# Mutating a nanobody against a Planctomycetota thioredoxin family protein

Target, possibly one domain of the full protein: MIGWTASLIIQVAFLSSFNSSYQKAFDQAEKEGKPLLVLVGADWCPGCRTMKDEKIPELERDGGLEQVVFATVNTDEKPELSKRLLRGNSIPQLVLFVHNGESWRRFQLTGVHEPGSIRQFIRKQVARARAGSDESSESDDGT

Starting nanobody: DVQLQASGGGSVQAGGSLRLSCVASQNISSFSLVGWYRQVPGSQRERVALILLGVADYAGSVEGRFTISRDNAKNSIYLQMNNLKPEDSAVYYCRAGRGRDYWGQGTQVTVSS

Co-folded model of the target and the binder:
Amino acid sequence: MIGWTASLIIQVAFLSSFNSSYQKAFDQAEKEGKPLLVLVGADWCPGCRTMKDEKIPELERDGGLEQVVFATVNTDEKPELSKRLLRGNSIPQLVLFVHNGESWRRFQLTGVHEPGSIRQFIRKQVARARAGSDESSESDDGT
Amino acid sequence: DVQLQASGGGSVQAGGSLRLSCVASQNISSFSLVGWYRQVPGSQRERVALILLGVADYAGSVEGRFTISRDNAKNSIYLQMNNLKPEDSAVYYCRAGRGRDYWGQGTQVTVSS
């Protein structure tokens, strides 16, 4: 009984390998009502490997990915999708898509970042996206 | 209650081109997602092309031949289909969404050899 925990079934192996799953990750994010976090990079890129193999897995172990759906996109396998996801020509980049109840919003983070910085980026942009539906209600004028 | 009206289908010889159009009944500038899907009888509906916030992605079988676009001023979504093949024959459905999905009624594309 010791080898069967829910966390073992959802092992990172599926998260770390699936560039072809961008559309599936988006479908899952929609279905679950979660933001979509995409790491864009290449296998030859040392910073991309650091993000994919060290920083993102560490963030996941700390629970920092529980509130998102995560996907990777490989620039060599999907060059046109990558070109549209990237802003500028440096890699790696993290792209965060957040639905605020009315529409999707997009946010970007370039370079290698520590798990704590990535967590803060996610939390800040989710909060910003929710606040962006500014419902300035006219105060009732009491007449 | 957004309604999508797809058009532009028809019959064409292999190697030909078609442009599908999808007109929304309401302003779609707030729709972060638009797409085109297709279905042949007896198969599941498959994703052909999808734009999420300006990020287009394509099925491998149509990459380089098909181009999805949108024109927010005309509340329209397009699929330019070039170098058509018989295996592209299907009913094509447009999709638009933000939290809820809206689907067009479909337009038939038939490619003869």

The target site combines aromatic residues (Tyr22, Phe26, Phe97, Trp104) with polar and charged ones (Gln23, Asp27, Glu30, Arg84), spread over helices and strands. Numbering is sequential along each chain, not by an antibody scheme.

All structures and binding effects here are computed, not measured in a laboratory. Each trial mutates the best design so far, called the incumbent.

## Trial 1: S30P/G54H/Y58P

Q: Does predicted binding go down after S30P/G54H/Y58P?

A: Yes, it goes down. Binder Ser30 and Tyr58 only graze the target, and Gly54 has no steady partner, so lost contacts explain little. The variant has no reliable pose. Adding two prolines and removing a glycine may restrict the backbone unfavorably. The starting design stays.

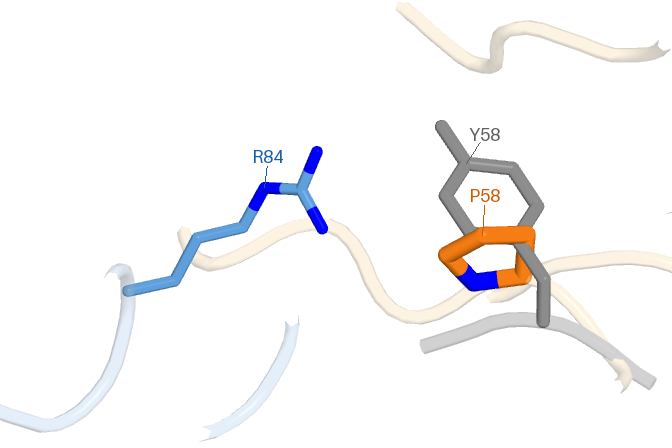
Y58P near target Arg84, overlaid on the incumbent's pose, with the old side chain gray, the new one orange and the target blue. Dashes in these pictures mark polar contacts in a single prediction; only those that persist from model to model count as bonds in the text.

## Trial 2: D57T/Y58W

Q: Does computed binding rise after D57T/Y58W?

A: No, it falls. In CDR2, binder Asp57 rests against target Tyr22, Gln23 and Leu81. Branched threonine may fit there poorly, or tryptophan may be too bulky next door, but the variant's placement is too uncertain to tell.

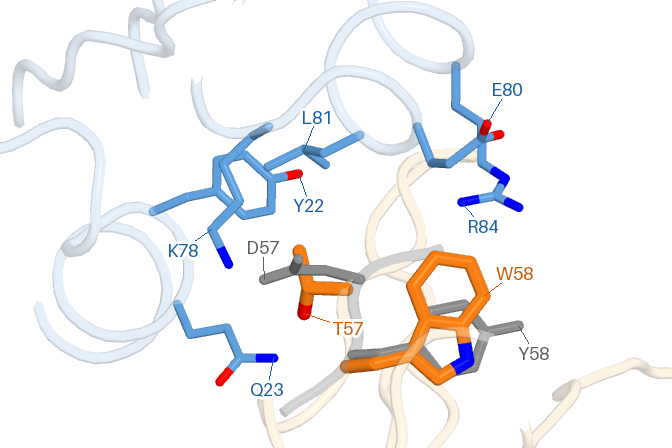
D57T/Y58W overlaid on the incumbent's pose, near target Tyr22, Gln23, Leu81 and Arg84.

## Trial 3: L52E/L53I

Q: True or false: L52E/L53I is predicted to outperform the incumbent?

A: False, it is predicted to underperform. Binder Leu52 lies against target Phe26, and its CDR2 neighbor Leu53 against target Phe97 and Trp104. No dependable pose emerges. Burying glutamate's charge on this aromatic surface is plausibly costly, though isoleucine's different shape may also matter.

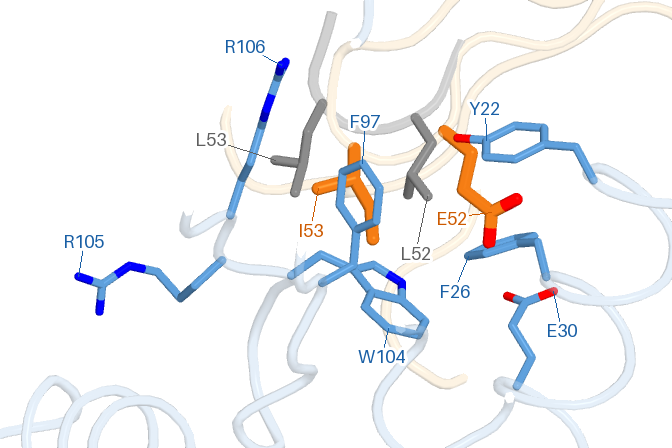
L52E/L53I overlaid on the incumbent's pose, near target Phe26, Phe97 and Trp104.

## Trial 4: L52G/R95K

Q: How does L52G/R95K look for binding?

A: Poor; predicted binding deteriorates. Glycine removes the side chain that meets target Phe26, while lysine replaces the CDR3 arginine that forms a salt bridge with target Glu30. Lysine keeps the charge but has less reach. With the new pose unresolved, either mutation could be responsible.

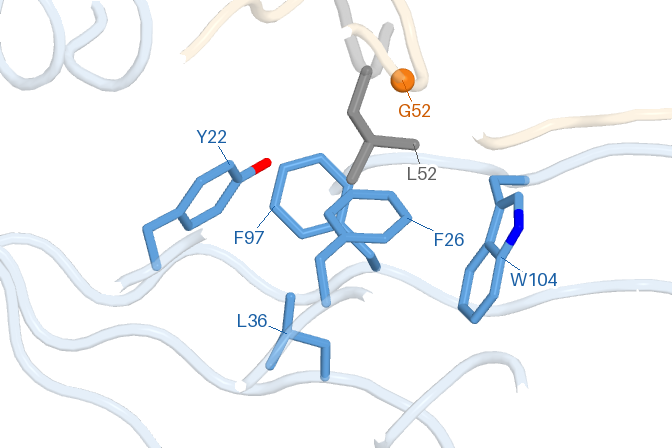
L52G near target Tyr22, Phe26, Phe97 and Trp104.

## Trial 5: L33K/G97L

Q: Would you expect L33K/G97L to destabilize the complex?

A: No, the complex is predicted to be more stable. In CDR1, binder Lys33 keeps leucine's contact with target Phe26 and adds a salt bridge to target Asp27, as suits a hydrocarbon stem with a charged tip. In CDR3, binder Leu97 also reaches target Phe26, where glycine had no steady contact. Either gain may help, and this variant becomes the incumbent.

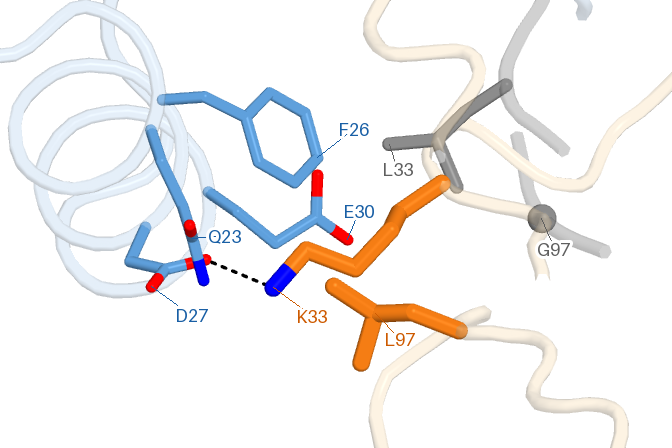
L33K/G97L near target Phe26, Asp27 and Glu30.

## Trial 6: L53V/D101S

Q: After L53V/D101S, does modelled binding go down?

A: Yes, it goes down sharply. The incumbent's Leu53 touches target Phe26, Phe97 and Trp104, while its Asp101 has no steady partner. Shorter valine may lose some of that packing in this setting, but without a reliable pose the cause stays open.

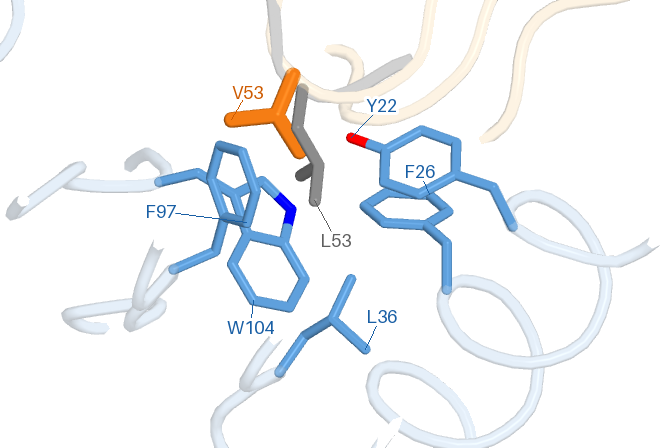
L53V near target Phe26, Phe97 and Trp104.

## Trial 7: Y58F/L97M

Q: Does predicted binding rise after Y58F/L97M?

A: No, it falls. Binder Tyr58 now leans on target Arg84, and binder Leu97 on target Phe26. Phenylalanine drops a hydroxyl, and methionine trades a branched side chain for a flexible one. The variant cannot be placed reliably, and the contacts do not explain why such mild changes hurt.

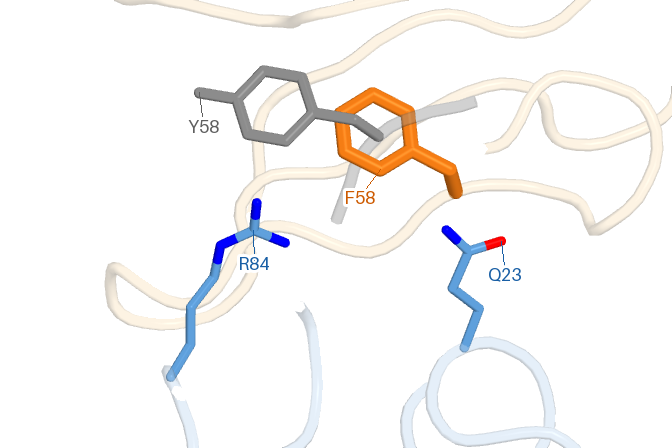
Y58F near target Gln23 and Arg84.

## Trial 8: K33L/L53P

Q: True or false: K33L/L53P is expected to bind better than the incumbent?

A: False, it is expected to bind far worse. Restoring binder Leu33 removes the charge that pairs with target Asp27. Proline shortens the side chain facing target Phe97 and Trp104 and may distort CDR2. No trustworthy pose separates these effects.

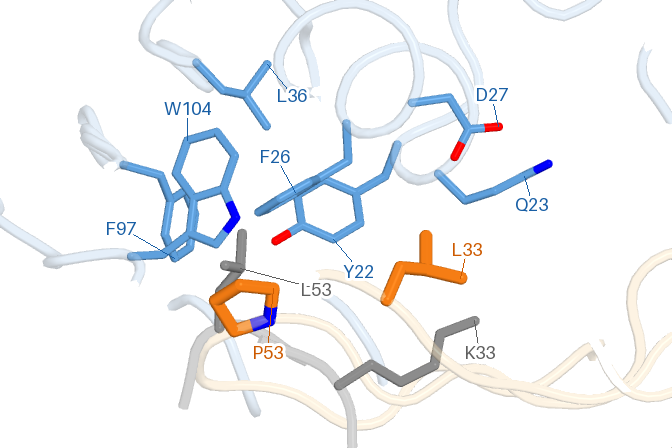
K33L/L53P near target Phe26, Asp27, Phe97 and Trp104.

## Trial 9: S30R/L53Y/Y58K

Q: How does S30R/L53Y/Y58K look for binding?

A: Very poor; computed binding deteriorates greatly. Binder Ser30 has no steady contact to lose. Tyrosine may crowd the target aromatics around binder Leu53, and lysine at 58 may repel target Arg84. Both are inferences, since the new pose is uncertain.

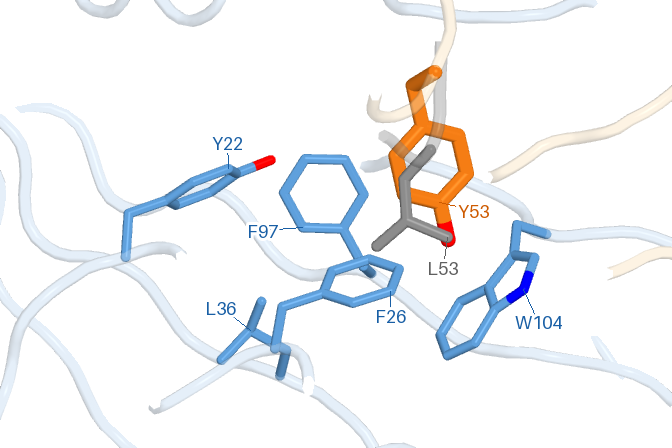
L53Y near target Phe26, Phe97 and Trp104.

## Trial 10: L52Q/L53F

Q: Would you expect L52Q/L53F to destabilize the complex?

A: Yes, strong destabilization is predicted. The incumbent's Leu52 nestles against target Tyr22, Gln23 and Phe26, with a backbone hydrogen bond to Tyr22. Glutamine brings polarity to this largely greasy spot, and phenylalanine may be too large at binder position 53. The variant finds no convincing pose.

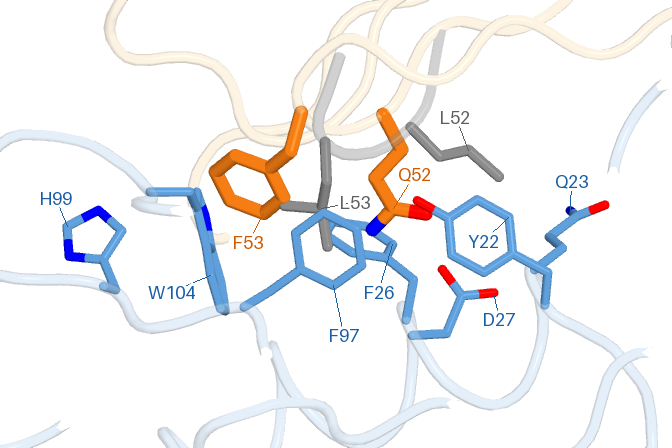
L52Q/L53F overlaid on the incumbent's pose, near target Tyr22, Phe26, Phe97 and Trp104.

## Trial 11: V55E/L97K

Q: Does predicted binding go down with V55E/L97K?

A: Yes, by a wide margin. Binder Val55 sits against target Tyr22, Arg84 and Leu85, and binder Leu97 against target Phe26. Both mutations put charges at packing positions, where shedding water probably costs more than any new ion pair repays. The new contacts are unresolved.

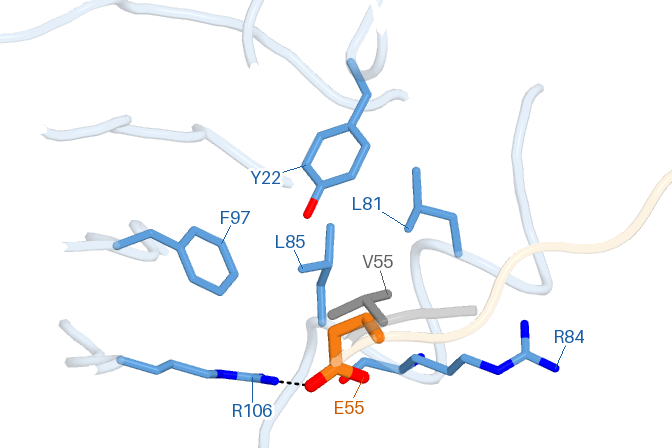
V55E near target Tyr22, Arg84 and Leu85.

## Trial 12: K33Y/L53V

Q: Does computed binding rise after K33Y/L53V?

A: Yes, it rises greatly. Binder Tyr33 gives up the salt bridge to target Asp27 but offers an aromatic ring to target Phe26. Binder Val53 leaves that residue, keeps target Phe97 and Trp104, and gains target Arg106.

The pose shifts: binder Leu52 trades target Tyr22 and Gln23 for Phe97, while binder Ser32 gains contact with target Ser103 and a hydrogen bond to the backbone of target Trp104. L53V was also part of the steep loss in trial 6, so its value probably depends on its neighbors. This variant becomes the incumbent.

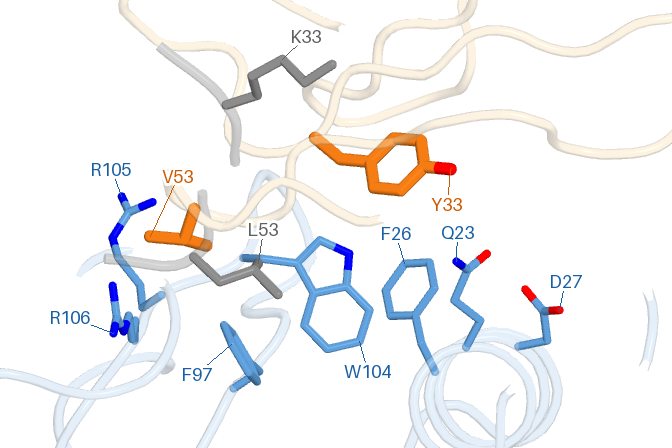
K33Y/L53V near target Phe26, Phe97, Trp104 and Arg106.

## Trial 13: D57V/G99L

Q: True or false: D57V/G99L is predicted to outperform the incumbent?

A: False, it is predicted to fall far short. Valine cannot reproduce the side-chain hydrogen bonding of binder Asp57, which bonds to target Gln23. Binder Gly99 pairs backbone to backbone with target Glu102, and bulky leucine may disturb that loop. No reliable pose shows which matters more.

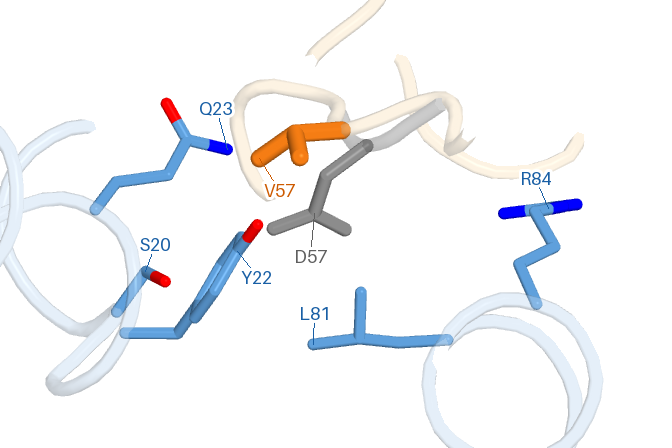
D57V overlaid on the incumbent's pose, near target Tyr22, Gln23 and Leu81.

## Trial 14: I28V/G99S/D101S

Q: How does I28V/G99S/D101S look for binding?

A: Promising: predicted binding improves. Binder Ser101 makes no steady contact, but removes a negative charge near target Glu30, plausibly easing repulsion. Binder Ser99 loses glycine's backbone bond and only brushes target Gly101 and Glu102, while binder Arg98 gains a backbone hydrogen bond to target His99. Binder position 28 has no steady contact before or after. No mutation can be credited alone, and all three are carried forward.

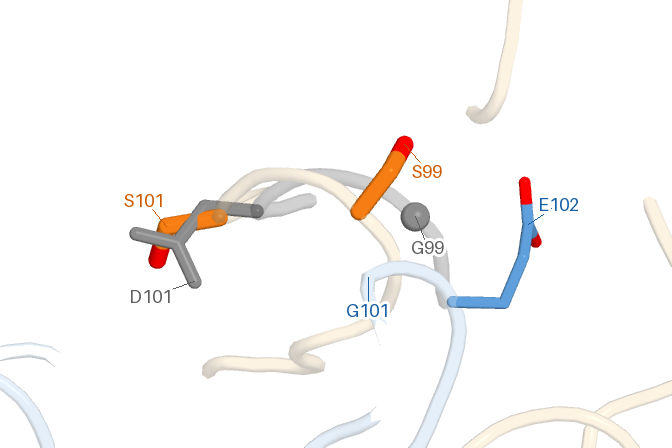
G99S/D101S near target Gly101 and Glu102.

## Trial 15: Y33L/V53F/D57L

Q: Would you expect Y33L/V53F/D57L to destabilize the complex?

A: Yes, the modelled complex is far less stable. The mutations remove the ring facing target Phe26, add bulk beside target Phe97, Trp104 and Arg106, and take a polar partner from target Gln23. Any of these could contribute, and the pose is uncertain. The incumbent stays.

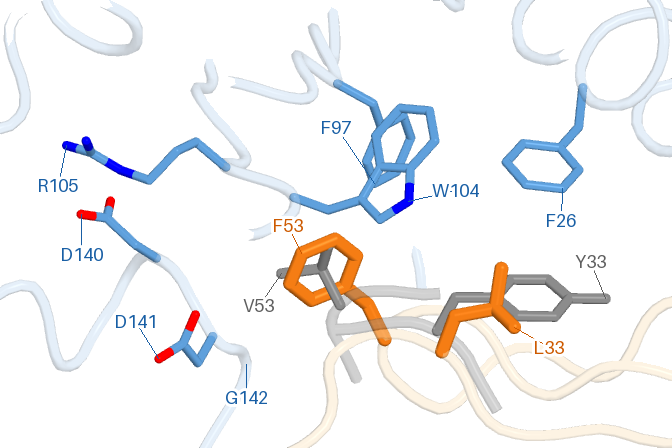
Y33L/V53F near target Phe26, Phe97 and Trp104.

## The final design: I28V/L33Y/L53V/G97L/G99S/D101S

The best design comes from trial 14, builds on trials 5 and 12, and is predicted to bind far better than the start, with a confidently modelled interface.

Final nanobody: DVQLQASGGGSVQAGGSLRLSCVASQNVSSFSYVGWYRQVPGSQRERVALILVGVADYAGSVEGRFTISRDNAKNSIYLQMNNLKPEDSAVYYCRALRSRSYWGQGTQVTVSS

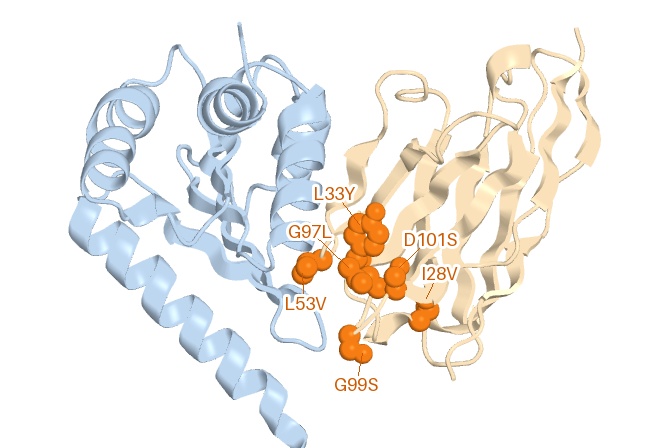
The final complex, with the target pale blue, the binder pale orange and side chains that differ from the start as orange spheres.

## What this target wants from a binder

The predictions favor hydrophobic cover for target Phe26, Phe97 and Trp104: tyrosine at binder position 33, leucine at 52 and, alongside that tyrosine, compact valine at 53. They also favor nonpolar binder Val55, against target Arg84 and Leu85, and binder Leu97, which ends up against target Glu30.

Polar contacts surround this core. Binder Ser32 bonds to the backbone of target Trp104 and binder Asp57 to target Gln23, while binder Arg47, Arg95 and Glu63 pair with target Asp27, Glu30 and Lys78, respectively. The favored design has small, neutral residues at 99 and 101.

The predictions disfavor variants with glycine or polar residues at binder position 52, aromatics or proline at 53, charges at 55 and 97, or branched replacements for Asp57. Every trial combines mutations, so these preferences are inferences that may depend on context.